The starting design was a 67-residue minibinder that laid its first two helices against a largely helical patch of a DUF952 domain-containing protein from an Actinomycetota bacterium. All structures and changes in binding described here were predicted by computation, not observed in experiments.

Target sequence: MVEHGSDTILHCFTPEEWAQAEATGVISPPSLEAEGFVHCSTDAQIDGVLERFYADVDEVVVGEVDLHRLTYLAPDSEVRWEAPAHPDGSPNTTAEADQRFPHVYGPIPLAAVTTTRVR

Starting binder sequence: SSPEMEMRKRMYAIGFEFLRERGIELSEKEAPDLIDASVEKLKENNMEPTKENLEKFMEELLKEMLQ

Predicted structure:
Amino acid sequence: MVEHGSDTILHCFTPEEWAQAEATGVISPPSLEAEGFVHCSTDAQIDGVLERFYADVDEVVVGEVDLHRLTYLAPDSEVRWEAPAHPDGSPNTTAEADQRFPHVYGPIPLAAVTTTRVR
Amino acid sequence: SSPEMEMRKRMYAIGFEFLRERGIELSEKEAPDLIDASVEKLKENNMEPTKENLEKFMEELLKEMLQ
């Protein structure tokens, strides 16, 4: 079990996605419509996410989402800790099935993001 | 739900109501930022996270923010 400080999860934005979030006040990326949830990660997972999914993006914005704020501001945007989903529906390996990623089932208010960093 | 999570929920409920009752308008991010900073003041001073204590620090910090 992860110790204290696990009340923060991370969301990666392309510059375009970040600009949209700033303009609308809400994190509502394509995955929310296409998959039903917003992809997030922990501090331990973020480097792997950046390497696998954002290698070609020059300036990724990494936003820290405060789960205390999220739960209060958007109680319907449930956080579920789930094994990775493959786009083709193939099953997870044993190692993948042991890893849980935070998926947020609903839009995330930008007010729940406390800190951003460019990576 | 952890004890920290439940405490933070209570503080947000108290803090947003405090602002609403007094007609204080802050941006969507400024309001929770103020409440969080007030909770940090409580922790720094080893004070109980009560309505009275939260509101006291919110008043103090608002004074500094708004002029």

On the binder's first helix, Met5 rested against the target's Leu67, His68 and Thr71, and Lys9 also met Thr71. Binder Arg8 formed a salt bridge with target Asp66 and a hydrogen bond to His68. Further along, Tyr12 lay across the target's His68, Arg69 and Tyr72, and Phe16 against its Tyr72 and Leu73. The second helix gathered around target Arg69, with Pro32 touching it and Asp33 and Asp36 pairing with its charge. Like charges also met: binder Lys29 sat near target Arg69, and binder Asp36 near target Asp66.

The first variant was R8L/K29E/P32L, and predicted affinity fell. Leu8 still touched target His68 but gave up the arginine's hydrogen bond and its salt bridge to Asp66. Glu29 removed a like charge beside target Arg69 yet hardly reached that residue, while Leu32 added a backbone hydrogen bond to Arg69 and contact with Leu73. The lost polar contacts may have outweighed these gains, although the substitutions could not be judged separately. The starting design was kept.

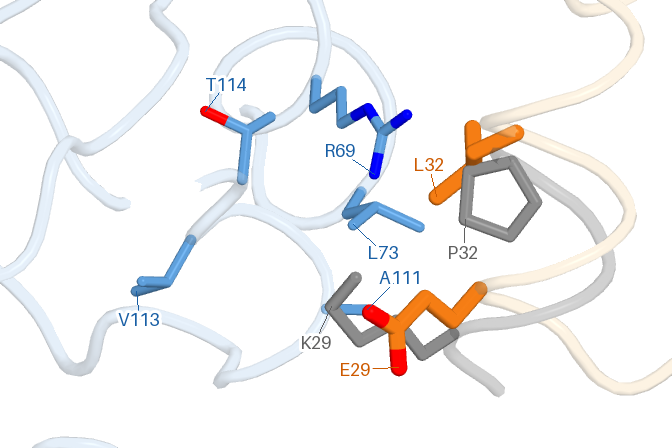
P32L and K29E near target Arg69, Leu73 and Ala111, with old side chains in gray, new ones in orange and target residues in blue. Throughout, dashed lines are the polar contacts of just the one model drawn; the text follows the consensus of the predictions, so the two can differ.

With R8Y alone, predicted affinity rose. Tyrosine also gave up the salt bridge to target Asp66 and the hydrogen bond to His68, but it stayed against His68 and reached the target's His4. Those polar bonds were therefore dispensable, and a broad aromatic ring may suit the histidine surface better than a flexible, charged chain. This became the best design so far.

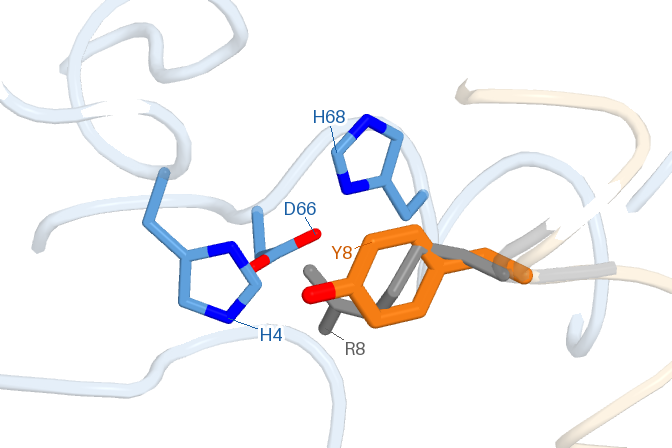
R8Y beside target His4, Asp66 and His68.

M5E/Y12F/K41Y came next, and predicted affinity fell steeply. The binder could not be placed reliably on the target, leaving only the old contacts as a guide. Glutamate put a charge where Met5 had nestled against target Leu67, His68 and Thr71, and phenylalanine removed the hydroxyl of binder Tyr12. Either seemed a likelier cause than the change at binder Lys41, which had made no lasting contact.

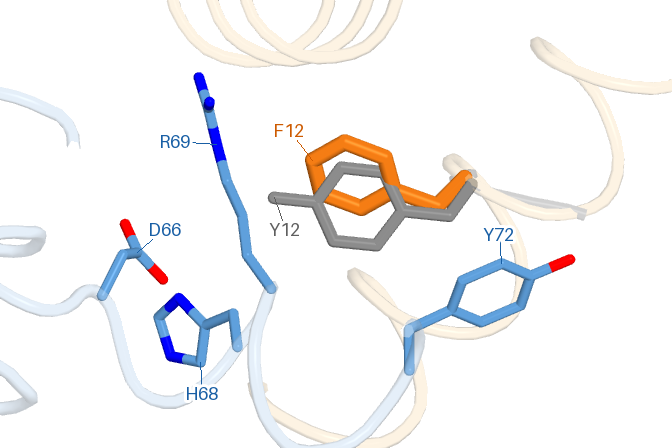
Y12F, with the variant laid onto the earlier design's pose, near target Asp66, His68, Arg69 and Tyr72.

P32Y brought a large fall in predicted affinity. Tyr32 kept the backbone hydrogen bond to target Arg69 that Pro32 made in the best design so far, and it spread onto the target's Tyr72, Leu73 and Ala111. Meanwhile, binder Phe16 lost contact with Leu73. The added contacts did not explain the result, though the bulky ring may have crowded the site.

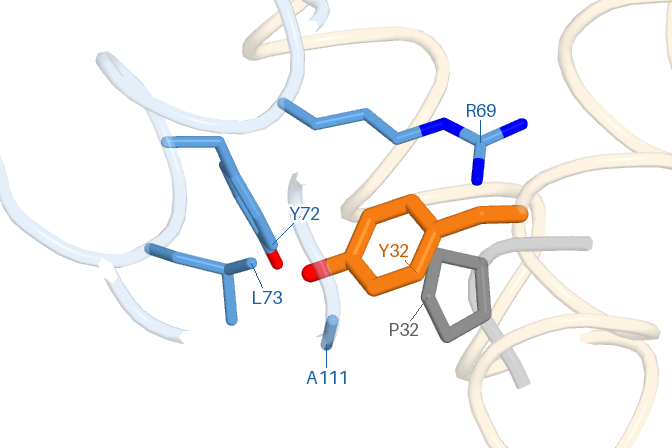
P32Y among target Arg69, Tyr72, Leu73 and Ala111.

For E4Y/M5N/K9I, predicted affinity dropped sharply. Tyr4 lost the glutamate's contact with target His68. Asn5 hydrogen-bonded to that histidine but no longer reached the target's Leu67 or Thr71, whereas Ile9 lay against His68, Thr71 and Tyr72, where the lysine had by then only grazed Tyr72. Losing methionine's long, nonpolar chain was a plausible cost, though it was not tested alone.

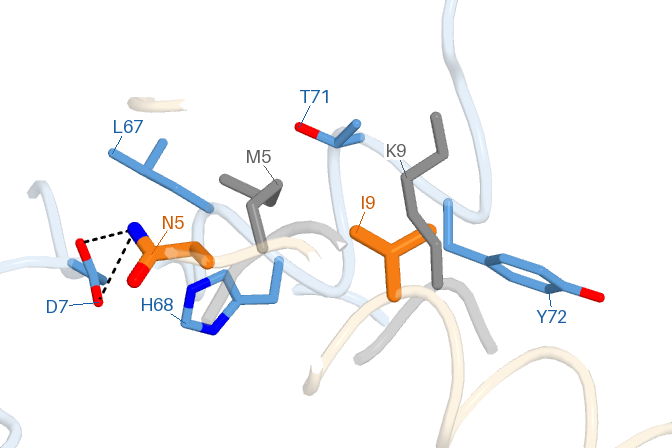
M5N and K9I facing target Leu67, His68, Thr71 and Tyr72.

I14V left predicted affinity about the same. Neither isoleucine nor valine made a persistent contact with the target, which probably explained why the shorter side chain mattered little. Binder Lys29 lost a contact with target Thr114 at no evident cost. The substitution was not carried forward.

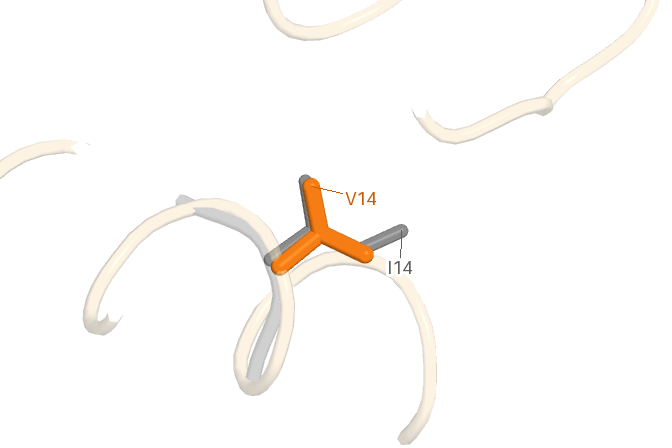
I14V, with no target residue near enough to be drawn.

When P32L was made by itself, predicted affinity rose. Leu32 preserved the backbone hydrogen bond and packing with target Arg69 and extended to Leu73 and Ala111. Binder Glu28 also settled against those nonpolar residues, although Phe16 let go of target Leu73. Since Tyr32 had reached the same patch and had also cost that Phe16 contact, leucine's advantage probably lay in its size and shape. The result also pointed to R8L or K29E as the liability in the first variant. P32L joined R8Y in the best design so far.

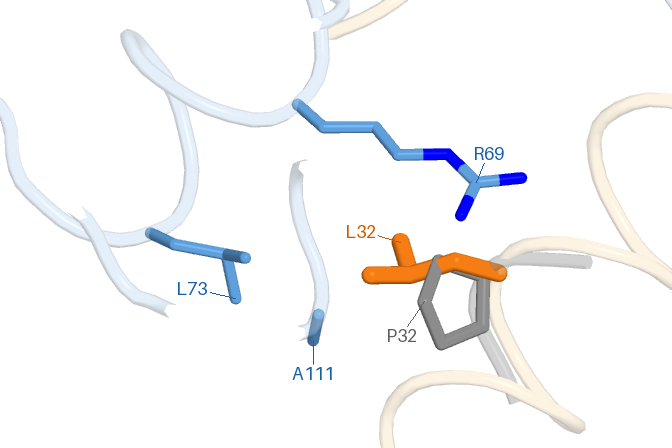
P32L next to target Arg69, Leu73 and Ala111.

The combination E4A/M5F/Y8Q lowered predicted affinity. Ala4 removed a like charge near target Asp7 but only brushed His68. Phe5 retained the methionine's partners and added Asp7, and Gln8 still touched target His68. The contacts offered no clear cause, but losing the ring at binder position 8 would fit the earlier gain from tyrosine.

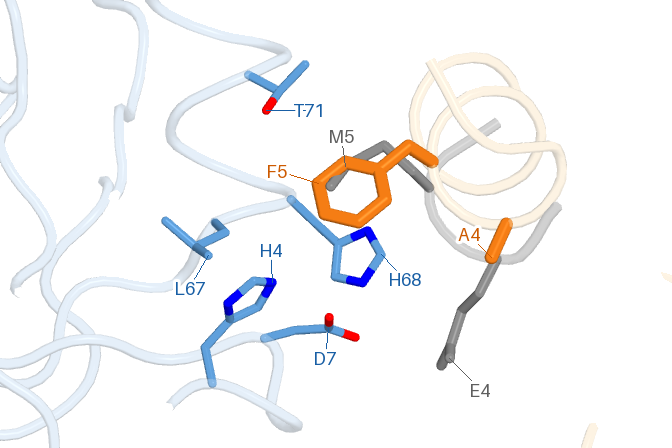
M5F and E4A near target Asp7, Leu67, His68 and Thr71.

After K9Q/A13E/E28I, predicted affinity went up. Lys9 had only skimmed target Thr71 and Tyr72; Gln9 sat against both and hydrogen-bonded to the backbone of His68 and Tyr72. Glu13, like the alanine before it, scarcely met target Tyr72, and Ile28 kept contact with target Ala111 while losing Leu73. Glutamine's neutral amide is well suited to bonding with exposed backbone, making it an attractive explanation, but its share was not isolated. All three substitutions entered the best design so far.

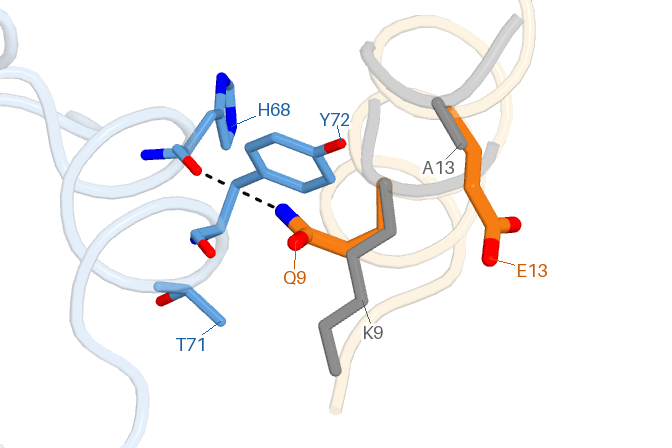
K9Q and A13E alongside target His68, Thr71 and Tyr72.

Y12R sent predicted affinity far down. Tyr12 had spanned the target's His68, Arg69 and Tyr72, and with arginine no dependable bound arrangement emerged. Removing the ring probably took away important packing, and a positive charge beside target Arg69 may have added repulsion.

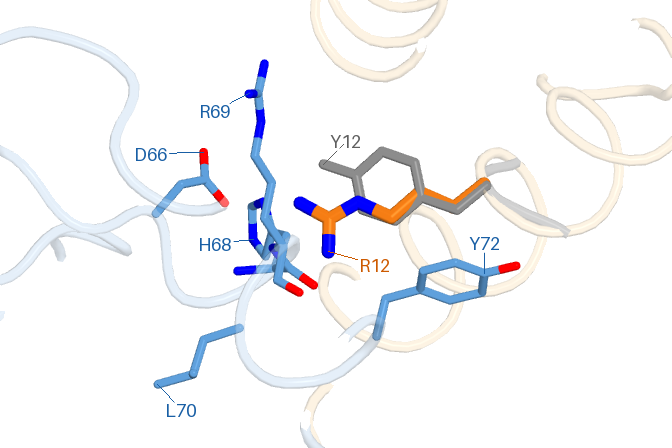
Y12R, with the variant overlaid on the earlier design's pose, near target Asp66, His68, Arg69 and Tyr72.

With Y8L/Y12F/K29H, predicted affinity fell heavily. Leu8 and Phe12 touched the same target residues as the tyrosines they replaced. His29 relieved the like-charge pairing with target Arg69 and hydrogen-bonded to the backbone of Val113, while binder Met5 lost target Leu67. These modest changes did not readily account for so large a fall. Both variants containing Y12F fared very poorly, hinting that the hydroxyl mattered, but each carried other substitutions.

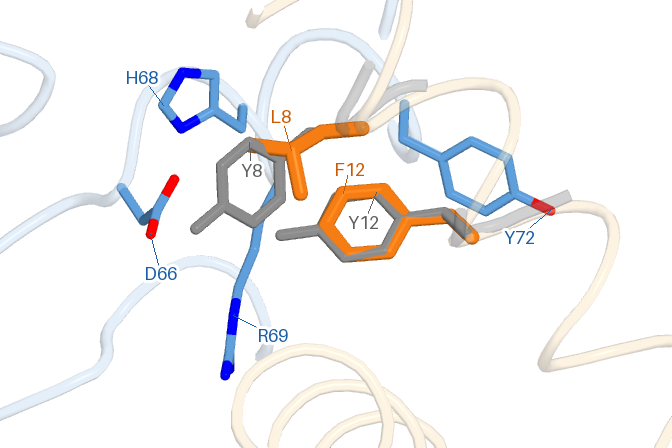
Y12F and Y8L by target Asp66, His68, Arg69 and Tyr72.

Y12G caused a steep drop in predicted affinity. Without a side chain, position 12 kept only a glancing contact with target Tyr72, and the binder shifted. Its Tyr8 gained a hydrogen bond to target His68 and contact with Thr71 and Tyr72, but its Met5 came away from Leu67 and His68, and its Gln9 lost the bond to the His68 backbone. Tyr12 thus appeared to help hold its neighbours in register.

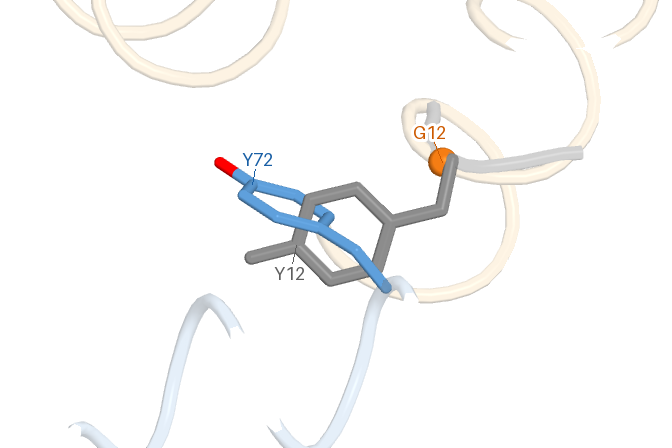
Y12G and target Tyr72, with the old binder laid onto the new pose.

The next variant was Q9K/I28E/K29E, for which predicted affinity fell a long way. Restoring Lys9 erased the hydrogen bonds to the target backbone, and Glu28 touched target Leu73 in place of Ala111. Glu29 found no stable partner, and binder Leu32 lost its backbone bond to target Arg69. This supported the value of Gln9 and Ile28 without separating them from each other or from K29E, which again produced no salt bridge with Arg69.

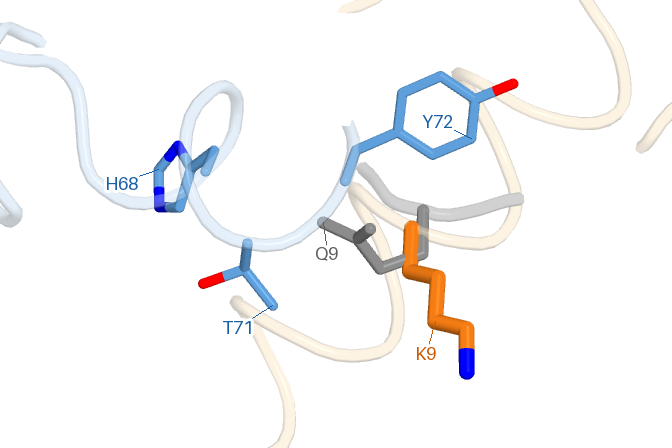
Q9K opposite target His68, Thr71 and Tyr72.

Y12M cut predicted affinity greatly. Met12 reached target Tyr72 but not His68 or Arg69. Binder Met5 traded target Leu67 for Tyr72 and binder Tyr8 picked up Arg69, while Gln9 lost target Thr71 and its bond to the His68 backbone. A flexible nonpolar chain apparently could not stand in for tyrosine's flat, hydroxyl-bearing ring.

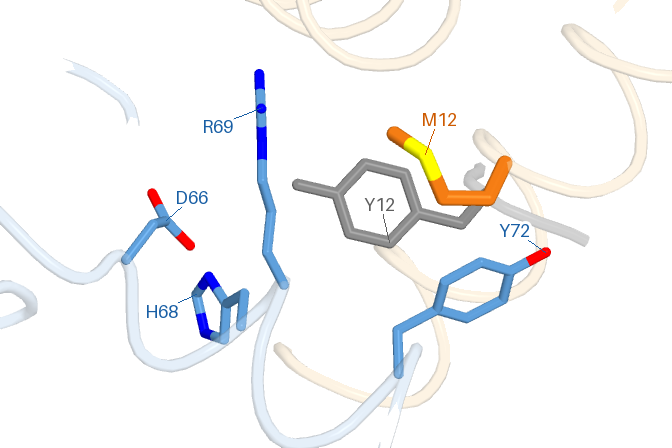
Y12M near target Asp66, His68, Arg69 and Tyr72.

Following E13D, predicted affinity held roughly steady. Asp13 lay against target Tyr72 and hydrogen-bonded to it, where Glu13 had made only faint contact. The new bond may have done little more than repay the cost of displacing water from the carboxylate. Glu13 was retained.

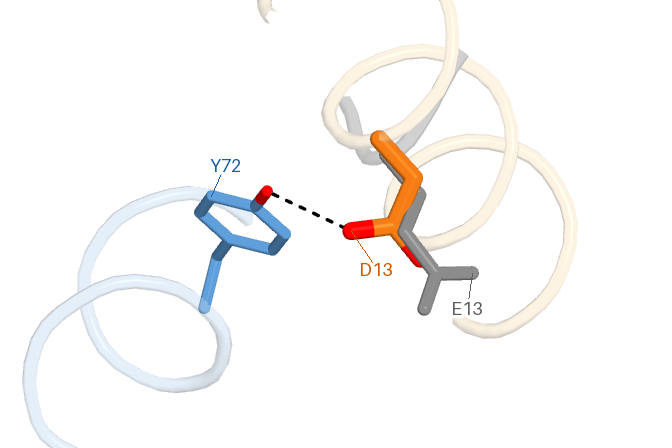
E13D beside target Tyr72.

F16L made no appreciable difference to predicted affinity. Leucine leaned on target Tyr72 as phenylalanine had, suggesting that nonpolar contact there did not require a ring. Phe16 stayed in place.

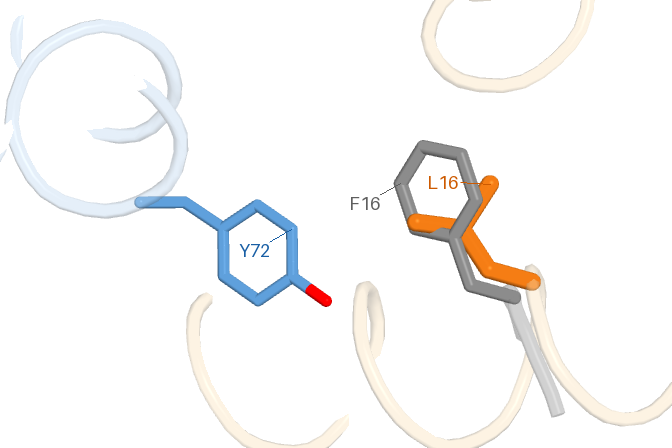
F16L next to target Tyr72.

The best design overall carried R8Y/K9Q/A13E/E28I/P32L. Its predicted affinity was far above that of the start, and its interface was modelled with confidence.

Final binder sequence: SSPEMEMYQRMYEIGFEFLRERGIELSIKEALDLIDASVEKLKENNMEPTKENLEKFMEELLKEMLQ

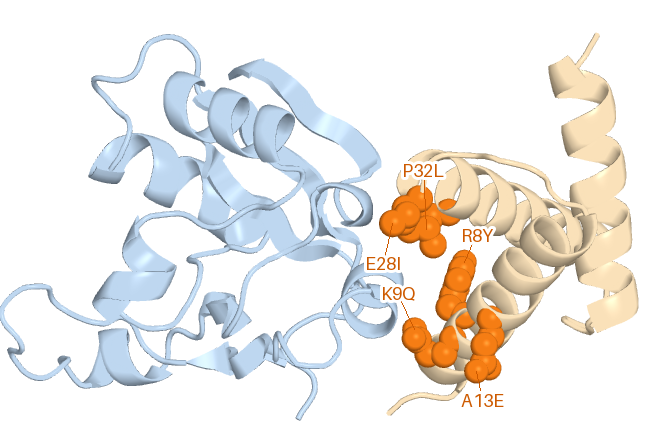
The whole final complex, with the target in pale blue, the binder in pale orange and side chains that differ from the start as orange spheres.

The predictions favored a binder whose first helix fitted closely over the target's Leu67 to Tyr72. Tyrosine at binder position 12 was the clearest requirement, since arginine, glycine and methionine each cost a great deal, and phenylalanine appeared only in combinations that fared very poorly. Tyrosine was also preferred at position 8, against target His68. On the weaker evidence of combined substitutions, position 5 suited a long nonpolar methionine, and position 9 a glutamine able to bond to the target backbone. Positions 13, 14 and 16 tolerated conservative changes.

On the second helix, the predictions favored a medium-sized aliphatic leucine at position 32, against target Arg69 and Leu73, with binder Ile28 resting on target Ala111. Binder Asp33 and Asp36 kept their salt bridges to target Arg69, although neither was varied. The changes to avoid were replacing binder Tyr12, putting a bulky tyrosine at 32 and, less certainly, making position 5 polar or position 29 acidic. Extra contacts alone were no guarantee of higher predicted affinity.